Q: The target is the immunity protein Imm1 from Actinopolyspora, or possibly one domain of it: MTIRAKHFEFEPDSTVTKNLHESTLATGSDVETFLARLLDPNANEAILTHESRPTKQHPLTGRTPPDHSLRIAVAGGYGYAEYTGPGHWCQAVGDPASPEYHTSRSETMRAGNGLSFPTLTRLVTEFLETGELPQLVTWREQADPSVTHPS

The starting minibinder is: SSEEIERLRKEGGVDEEEFDEIVEMMLLRFDAKGIVEKYSLSELKKLMEEKLIEFLERIKERRRKRR

Backbone model:
Amino acid sequence: MTIRAKHFEFEPDSTVTKNLHESTLATGSDVETFLARLLDPNANEAILTHESRPTKQHPLTGRTPPDHSLRIAVAGGYGYAEYTGPGHWCQAVGDPASPEYHTSRSETMRAGNGLSFPTLTRLVTEFLETGELPQLVTWREQADPSVTHPS
Amino acid sequence: SSEEIERLRKEGGVDEEEFDEIVEMMLLRFDAKGIVEKYSLSELKKLMEEKLIEFLERIKERRRKRR
């Protein structure tokens, strides 16, 4: 069972020049090593997909991407996780004191959703082992994406 | 329009690979919440374009502020 992980690393002192990195995570040790890499201030949030999950063809693009993703952002001493998959668009609930975080891709991780690094690591390791929405944490469902919300 | 989207993408420093990720993410959210099944193809295209423009404008604004 493996996770496919993608993220960008910006070149120093640039907000536009960046390099794509792709990783395959097969073990808990690979998860730990990968998450430590996201601590680099030039790294952006990562998109994780599990190899055991099906692909689904989308009518607008004709592409057949995985039917899910687990998005991971690390900032301010916290780890944020967002899962999107059948029936779910949700963020992990974490430390009530954790701040709202806005990713480089303009995604908002809501206040109170920041996890400790050990909890984030266990969450991603559970995802590796199961290929399903991790049960380690409580999840907060996000609003219907077709509805416009103040950012 | 695709012309406006292309302009905003370039202005925000969003390369083609990052753009493909944004499109895939938005479609995945629409599918996860049953939106793909609710709307005609024409309606879905219009909604996607509106959301892409909104998203790219936010990326441009946030990346400019960080300079």

A: All structures and outcomes here are computer predictions, not measurements.

Q: What happens with K45M and K51H, in the binder's third helix?

A: The mutant ranks level with the starting design, which is kept. M45 only grazes the target's L60, where the lysine rested, and H51 leans on the target's P145 instead of S146. Neither lysine formed a salt bridge, which may be why little changes.

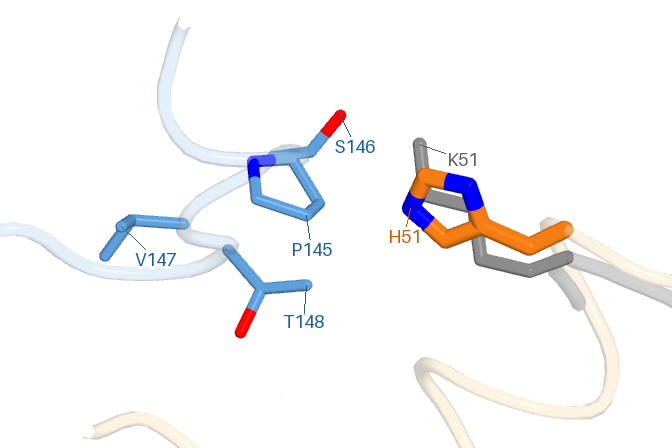
K51H beside the target's P145 and S146, with the old side chain gray, the new one orange and target residues blue. Only one of the repeated predictions is pictured each time, with dashes for its possible hydrogen bonds; some don't hold up in repeat predictions, and the text doesn't count them.

Q: And E17L in the second helix, with I59P in the third?

A: The ranking hardly moves, so neither is adopted. E17 lay against the target's L20, while the leucine merely brushes F8 and L20. The proline gives up I59's packing on the target's R105. Proline usually strains a helix, but no net cost shows here.

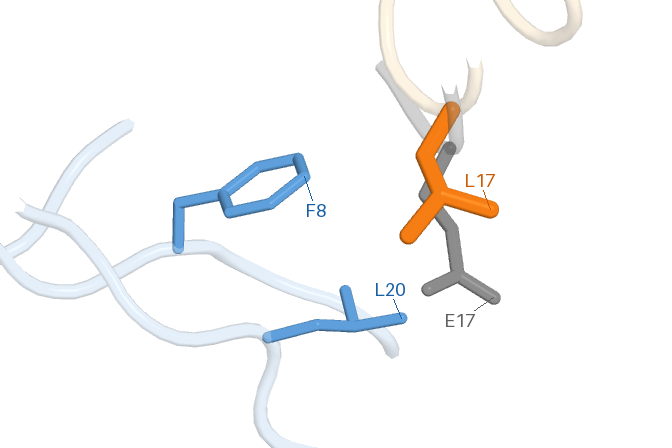
E17L with the target's F8 and L20.

Q: How about L41M and R66L, both in the third helix?

A: This one ties with the starting design and is set aside. Methionine, also nonpolar, covers the target's P59 and L60 as leucine did. Near the binder's end, L66 keeps little of the arginine's contact with the target's T15, which seems dispensable.

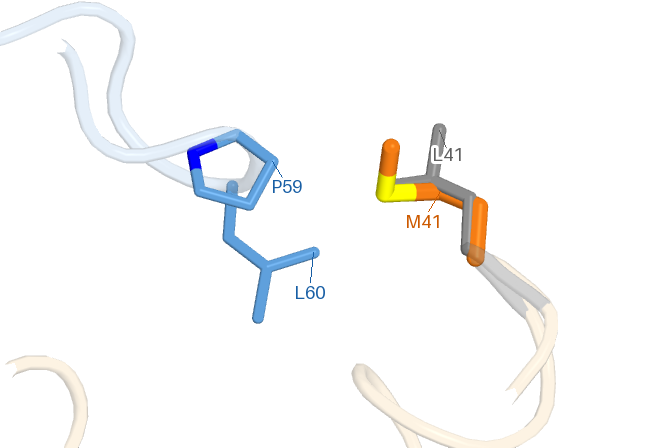
L41M with the target's P59 and L60.

Q: What do V23I and L28F do in the second helix?

A: They rank lower and are dropped. Position 23 skims the target's T61 either way. L28 nestled against the target's D67, H68, S69 and T84, whereas phenylalanine shifts toward H58, P65 and P66, keeping only D67. The ring may fit the leucine's site poorly, though it isn't tested alone.

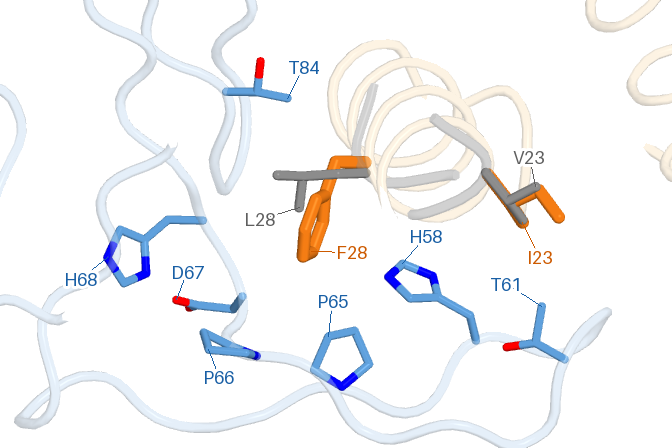
L28F and V23I with the target's H58, T61, P65, P66, D67, H68 and T84.

Q: What about L27V, in the second helix, with R66E?

A: There is no real change in rank, and the starting design stays. The shorter valine still reaches the target's H58 but not L60, and E66 lets go of the target's T15. Neither lost contact appears essential.

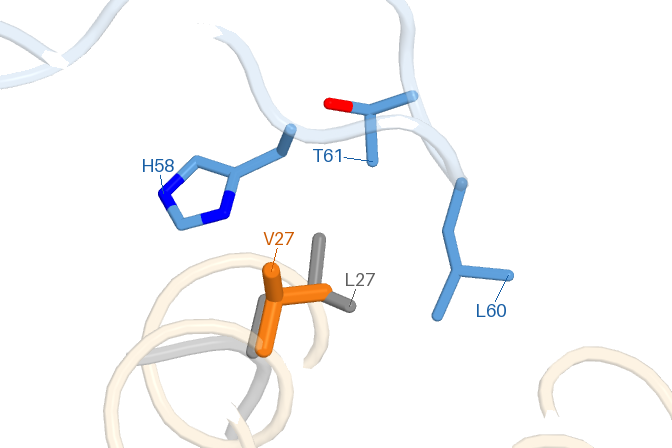
L27V with the target's H58 and L60.

Q: And D31E in the second helix, with R58E in the third?

A: The mutant ranks about the same and isn't kept. The longer acid at 31 preserves the salt bridge to the target's K56, though it no longer lies against H58. Despite its reversed charge, the binder's E58 hydrogen-bonds to the target's S106 as arginine did, since a hydroxyl can both donate and accept.

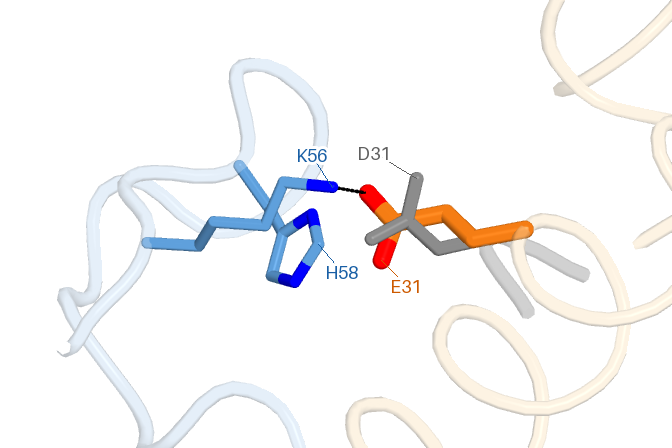
D31E with the target's K56 and H58.

Q: How do L27Q and R29L fare, in the second helix?

A: The pair ranks lower and is discarded. Q27 trades packing on the target's L60 for hydrogen bonds to H58 and T61. L29 still touches the target's T84, W89 and P145, but cannot form the arginine's salt bridges to E82 and E107. Leaving those acids facing a nonpolar side chain may hurt, although Q27 could share the blame.

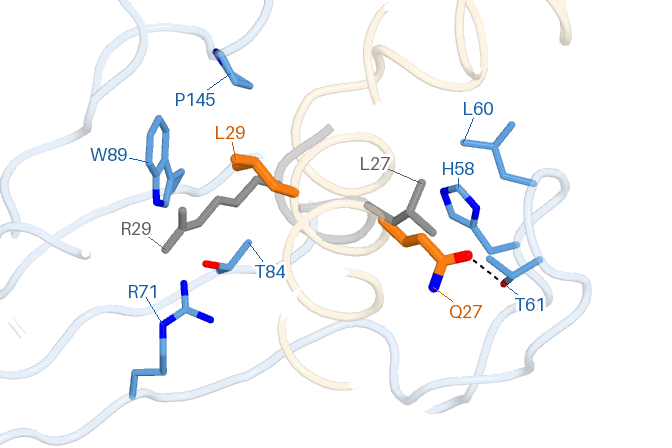
R29L and L27Q with the target's H58, L60, T61, T84, W89 and P145.

Q: What of F30E, in the second helix, with K45L?

A: It ranks below the starting design, which stands. L45 meets the target's L60 as lysine did, but E30 loses the phenylalanine's contact with the target's P145. Replacing a large nonpolar group with a charge is the likelier cause, perhaps partly through the binder's own packing.

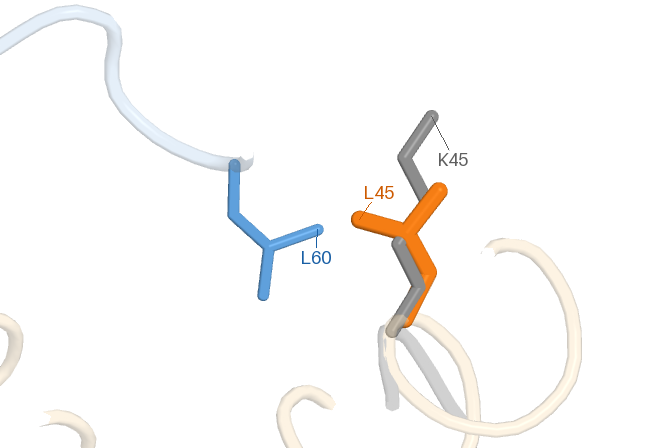
K45L with the target's L60.

Q: And E21D with M25K, also in the second helix?

A: This mutant ranks higher and becomes the best design so far. The shorter D21 retains the salt bridges to the target's K6 and R105 and the contact with I47. K25 lies along the target's R71 and E107 as methionine did, adding a salt bridge to E107. That pairing plausibly outweighs repulsion from R71, but the substitutions can't be credited separately.

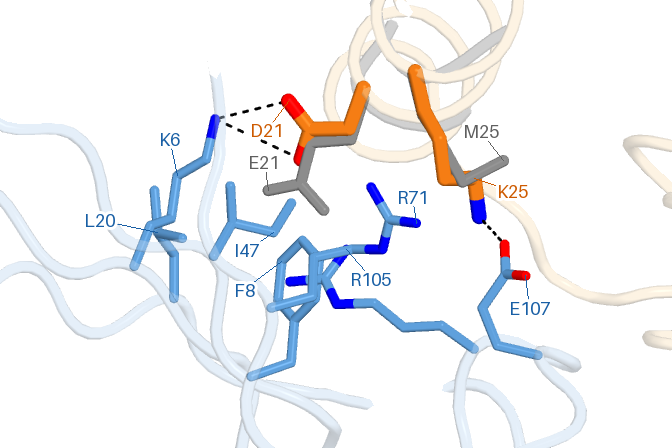
E21D and M25K with the target's K6, I47, R71, R105 and E107.

Q: What comes of A32L, late in the second helix, with I59T?

A: It ranks far lower, so both are rejected. The mutant has no reliable predicted placement on the target, leaving no new contacts to read. A32 sat lightly against the target's T84, G85, G87, H88 and W89, and I59 rested on S106. Leucine may be too bulky so near that backbone, especially as proline was tolerated at 59 earlier.

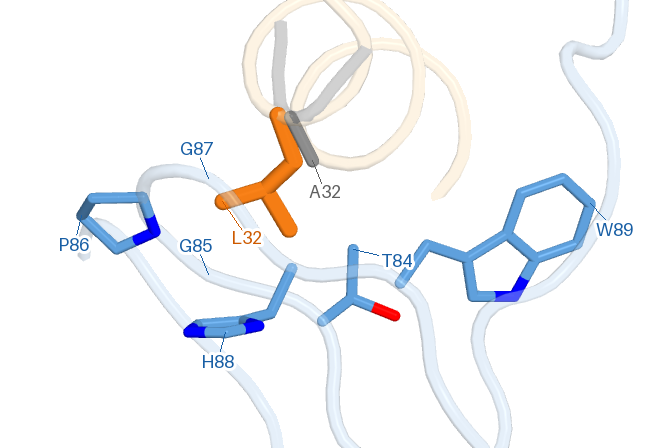
A32L laid onto the earlier design's pose, with the target's T84 through W89.

Q: How about K33L in the second helix and F55Q in the third?

A: Together they rank higher, giving a new best design so far. L33 keeps the contact with the target's W89 while shedding the lysine's links to E141, Q142 and P145. F55 lay across the target's R105, S106 and E107; glutamine instead hydrogen-bonds to E107 and the R105 backbone. Each arguably suits its surroundings, leucine beside an aromatic ring and an amide on a polar loop, though either could drive the gain.

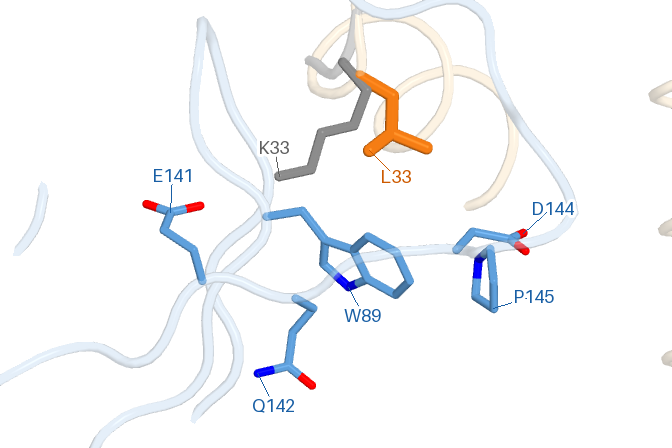
K33L with the target's W89, E141, Q142 and P145.

Q: What does E17R do alongside L28F?

A: The result ranks lower and is not carried forward. R17 touches the target's F8 and L20 just as glutamate did. F28 again leaves the target's H68 and T84, moving toward K56, P65 and P66, while the binder's D31 loses its packing on K56. This adds to the suspicion against the ring.

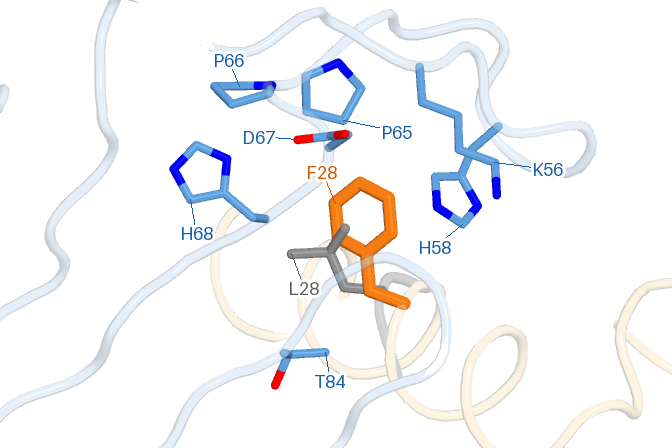
L28F with the target's K56, P65, P66, D67, H68 and T84.

Q: And L28F with R63E, in the binder's third helix?

A: That ranks far lower, and neither is kept. F28 now lands on the target's G87, H88 and W89. The binder's R63 touched the target's F10 and T15 and hydrogen-bonded to the backbones of T15 and S104. Glutamate instead pairs with the target's K18 and R105, while the binder's D15 and D21 lose their salt bridges to K18 and K6. The binder seems to shift, so attractive new charge pairs need not mean a better fit.

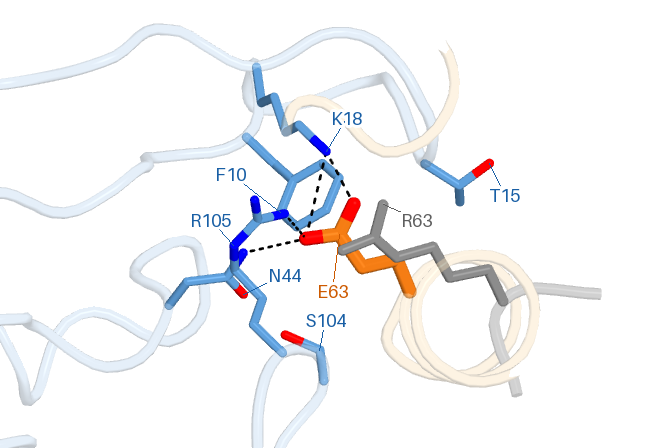
R63E with the target's F10, T15, K18, S104 and R105.

Q: What about L27F, with R62V in the third helix?

A: The mutant holds even with the best design so far, which stays. F27 keeps the target's H58 and swaps L60 for P59. Valine touches only the target's S106, forfeiting the arginine's hydrogen bonds to the H102 and T103 backbone. Those bonds appear expendable in this design.

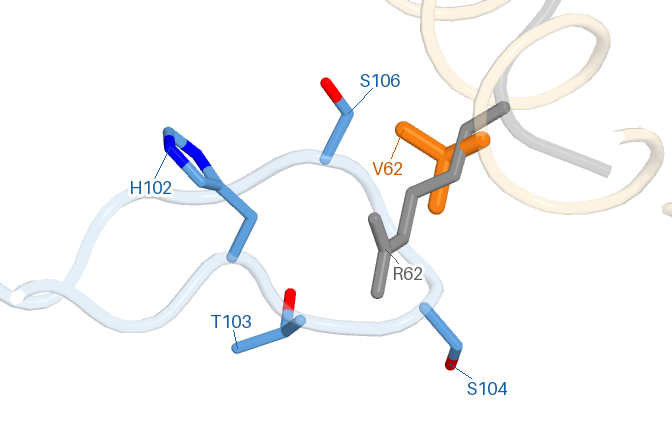
R62V with the target's H102, T103 and S106.

Q: How does D21W fare with R62N?

A: It ranks neither higher nor lower, and is left behind. Tryptophan abandons the salt bridges to the target's K6 and R105 but spreads over K6, H7, F8, L20 and I47, so buried surface may compensate for lost charge pairing. The shorter N62 hydrogen-bonds to the target's S106 instead of the nearby backbone.

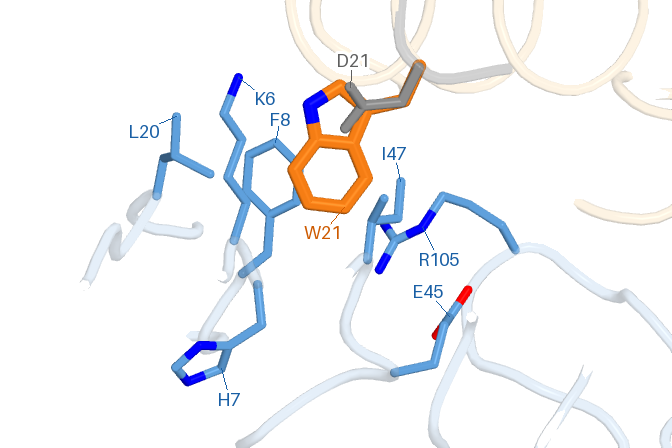
D21W with the target's K6, H7, F8, L20, I47 and R105.

Q: And R29Y with R62E?

A: The rank is essentially unchanged, so neither is adopted. Y29 loses the salt bridges to the target's E82 and E107, but stays on W89 and hydrogen-bonds to D144, which leucine could not do. The binder's K25 picks up E82. Similarly, E62 just rests on the target's S104 and S106, while the binder's R66 takes over bonding to the H102 backbone. Neighbours may be covering the losses.

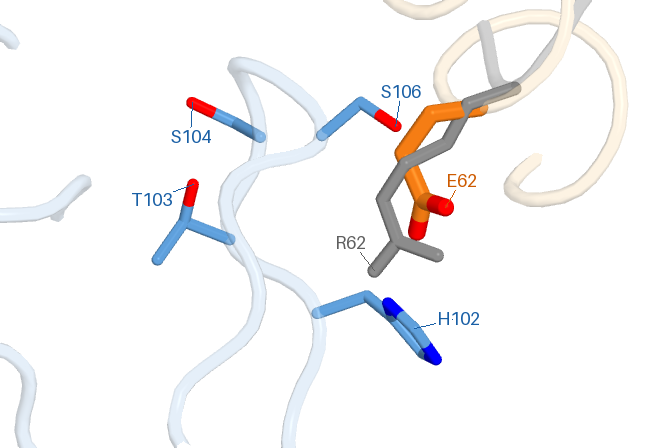
R62E with the target's H102, T103, S104 and S106.

Q: What happens with V23D and L27T, one helical turn apart?

A: The mutant ranks higher and takes over as the best design so far. V23 only skimmed the target's T61, and L27 lay on H58 and L60. Now D23 and T27 both hydrogen-bond to the target's H58 and pack against it, with T27 also touching P59. Short polar groups seem to suit this histidine. Q27 bonded to it too, in a lower-ranked mutant, so such a bond alone guarantees nothing.

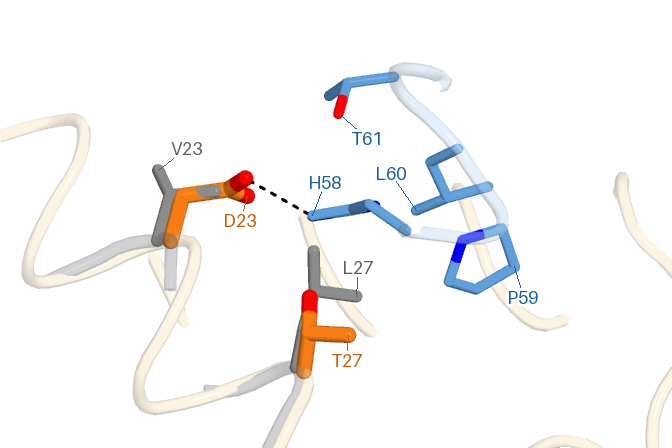
L27T and V23D with the target's H58, P59, L60 and T61.

Q: How about K51R with R62Q?

A: It ranks lower, and both are dropped. R51 reproduces the lysine's salt bridge to the target's D144 and hydrogen bond to S146. Q62 scarcely reaches the target's H102 and T103, whereas arginine bonded to T108 and the T103 and E107 backbones. Since other replacements at 62 were tolerated earlier, either the arginine matters more in this design or K51R has a cost its contacts don't reveal.

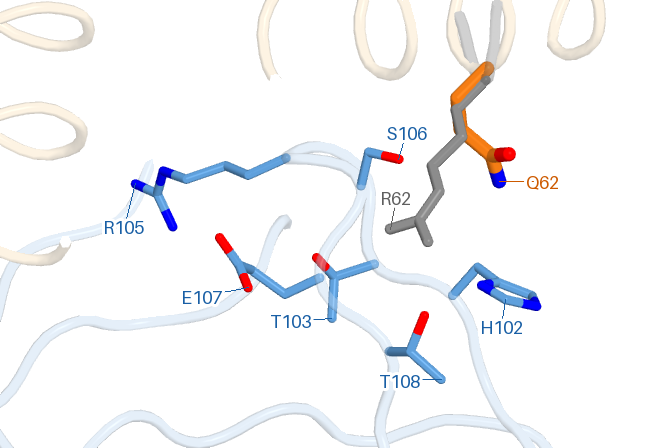
R62Q with the target's H102, T103, E107 and T108.

Q: And K51R with R63F?

A: This ranks far lower and is rejected. R51 again keeps its partners. F63 settles on the target's V16, losing the arginine's contact with F10 and its hydrogen bond to the S104 backbone, which phenylalanine cannot make. Both mutants altering the binder's R63 fall steeply, suggesting it is an anchor, although each carries a second suspect substitution.

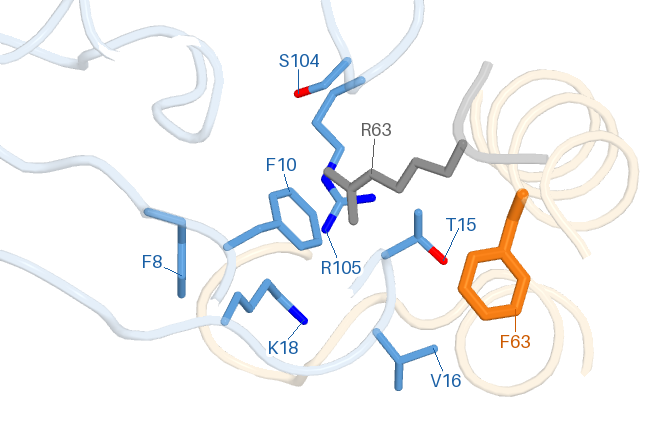
R63F with the target's F10, V16 and S104.

Q: Which design is best overall?

A: The one carrying E21D, V23D, M25K, L27T, K33L and F55Q. It ranks far higher than the start, with a confidently predicted interface: SSEEIERLRKEGGVDEEEFDDIDEKMTLRFDALGIVEKYSLSELKKLMEEKLIEQLERIKERRRKRR

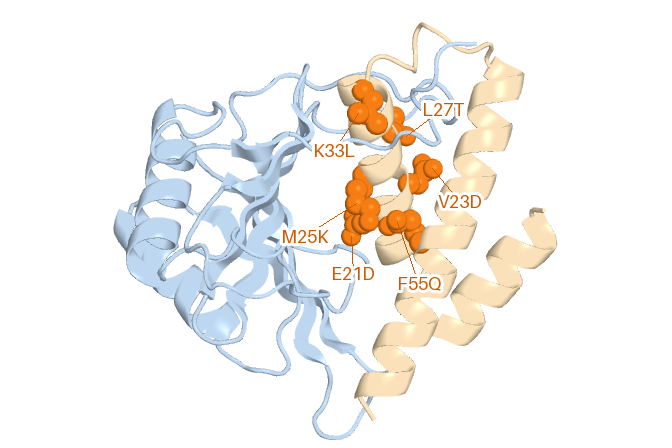
The final complex, with the target pale blue, the binder pale orange and side chains that differ from the start as orange spheres.

Q: What does this target want from a binder?

A: The predictions favor a second helix that answers the target's charges: binder acids at 15, 18, 21 and 31 facing K18, K6, R105 and K56, and bases at 25 and 29 facing E107 and E82. Aromatics that find other contacts can stand in at 21 or 29, without a gain. The best design also places short polar side chains at 23 and 27 against the target's H58, and leucine at 33 on W89. Leucine at 28 and a small residue at 32 appear to fit best.

In the third helix, the predictions favor nonpolar side chains at 41, 44 and 48 over the target's P59 and L60, with lysine at 51 by D144. Glutamine at 55 and arginine at 63, and less certainly at 62, supply hydrogen bonds to the target's loop from H102 to T108. Position 66 seems permissive.

The changes to avoid, all inferred from paired substitutions, are phenylalanine at 28, leucine at 29, an acid at 30, bulk at 32 and, especially, replacing the binder's R63.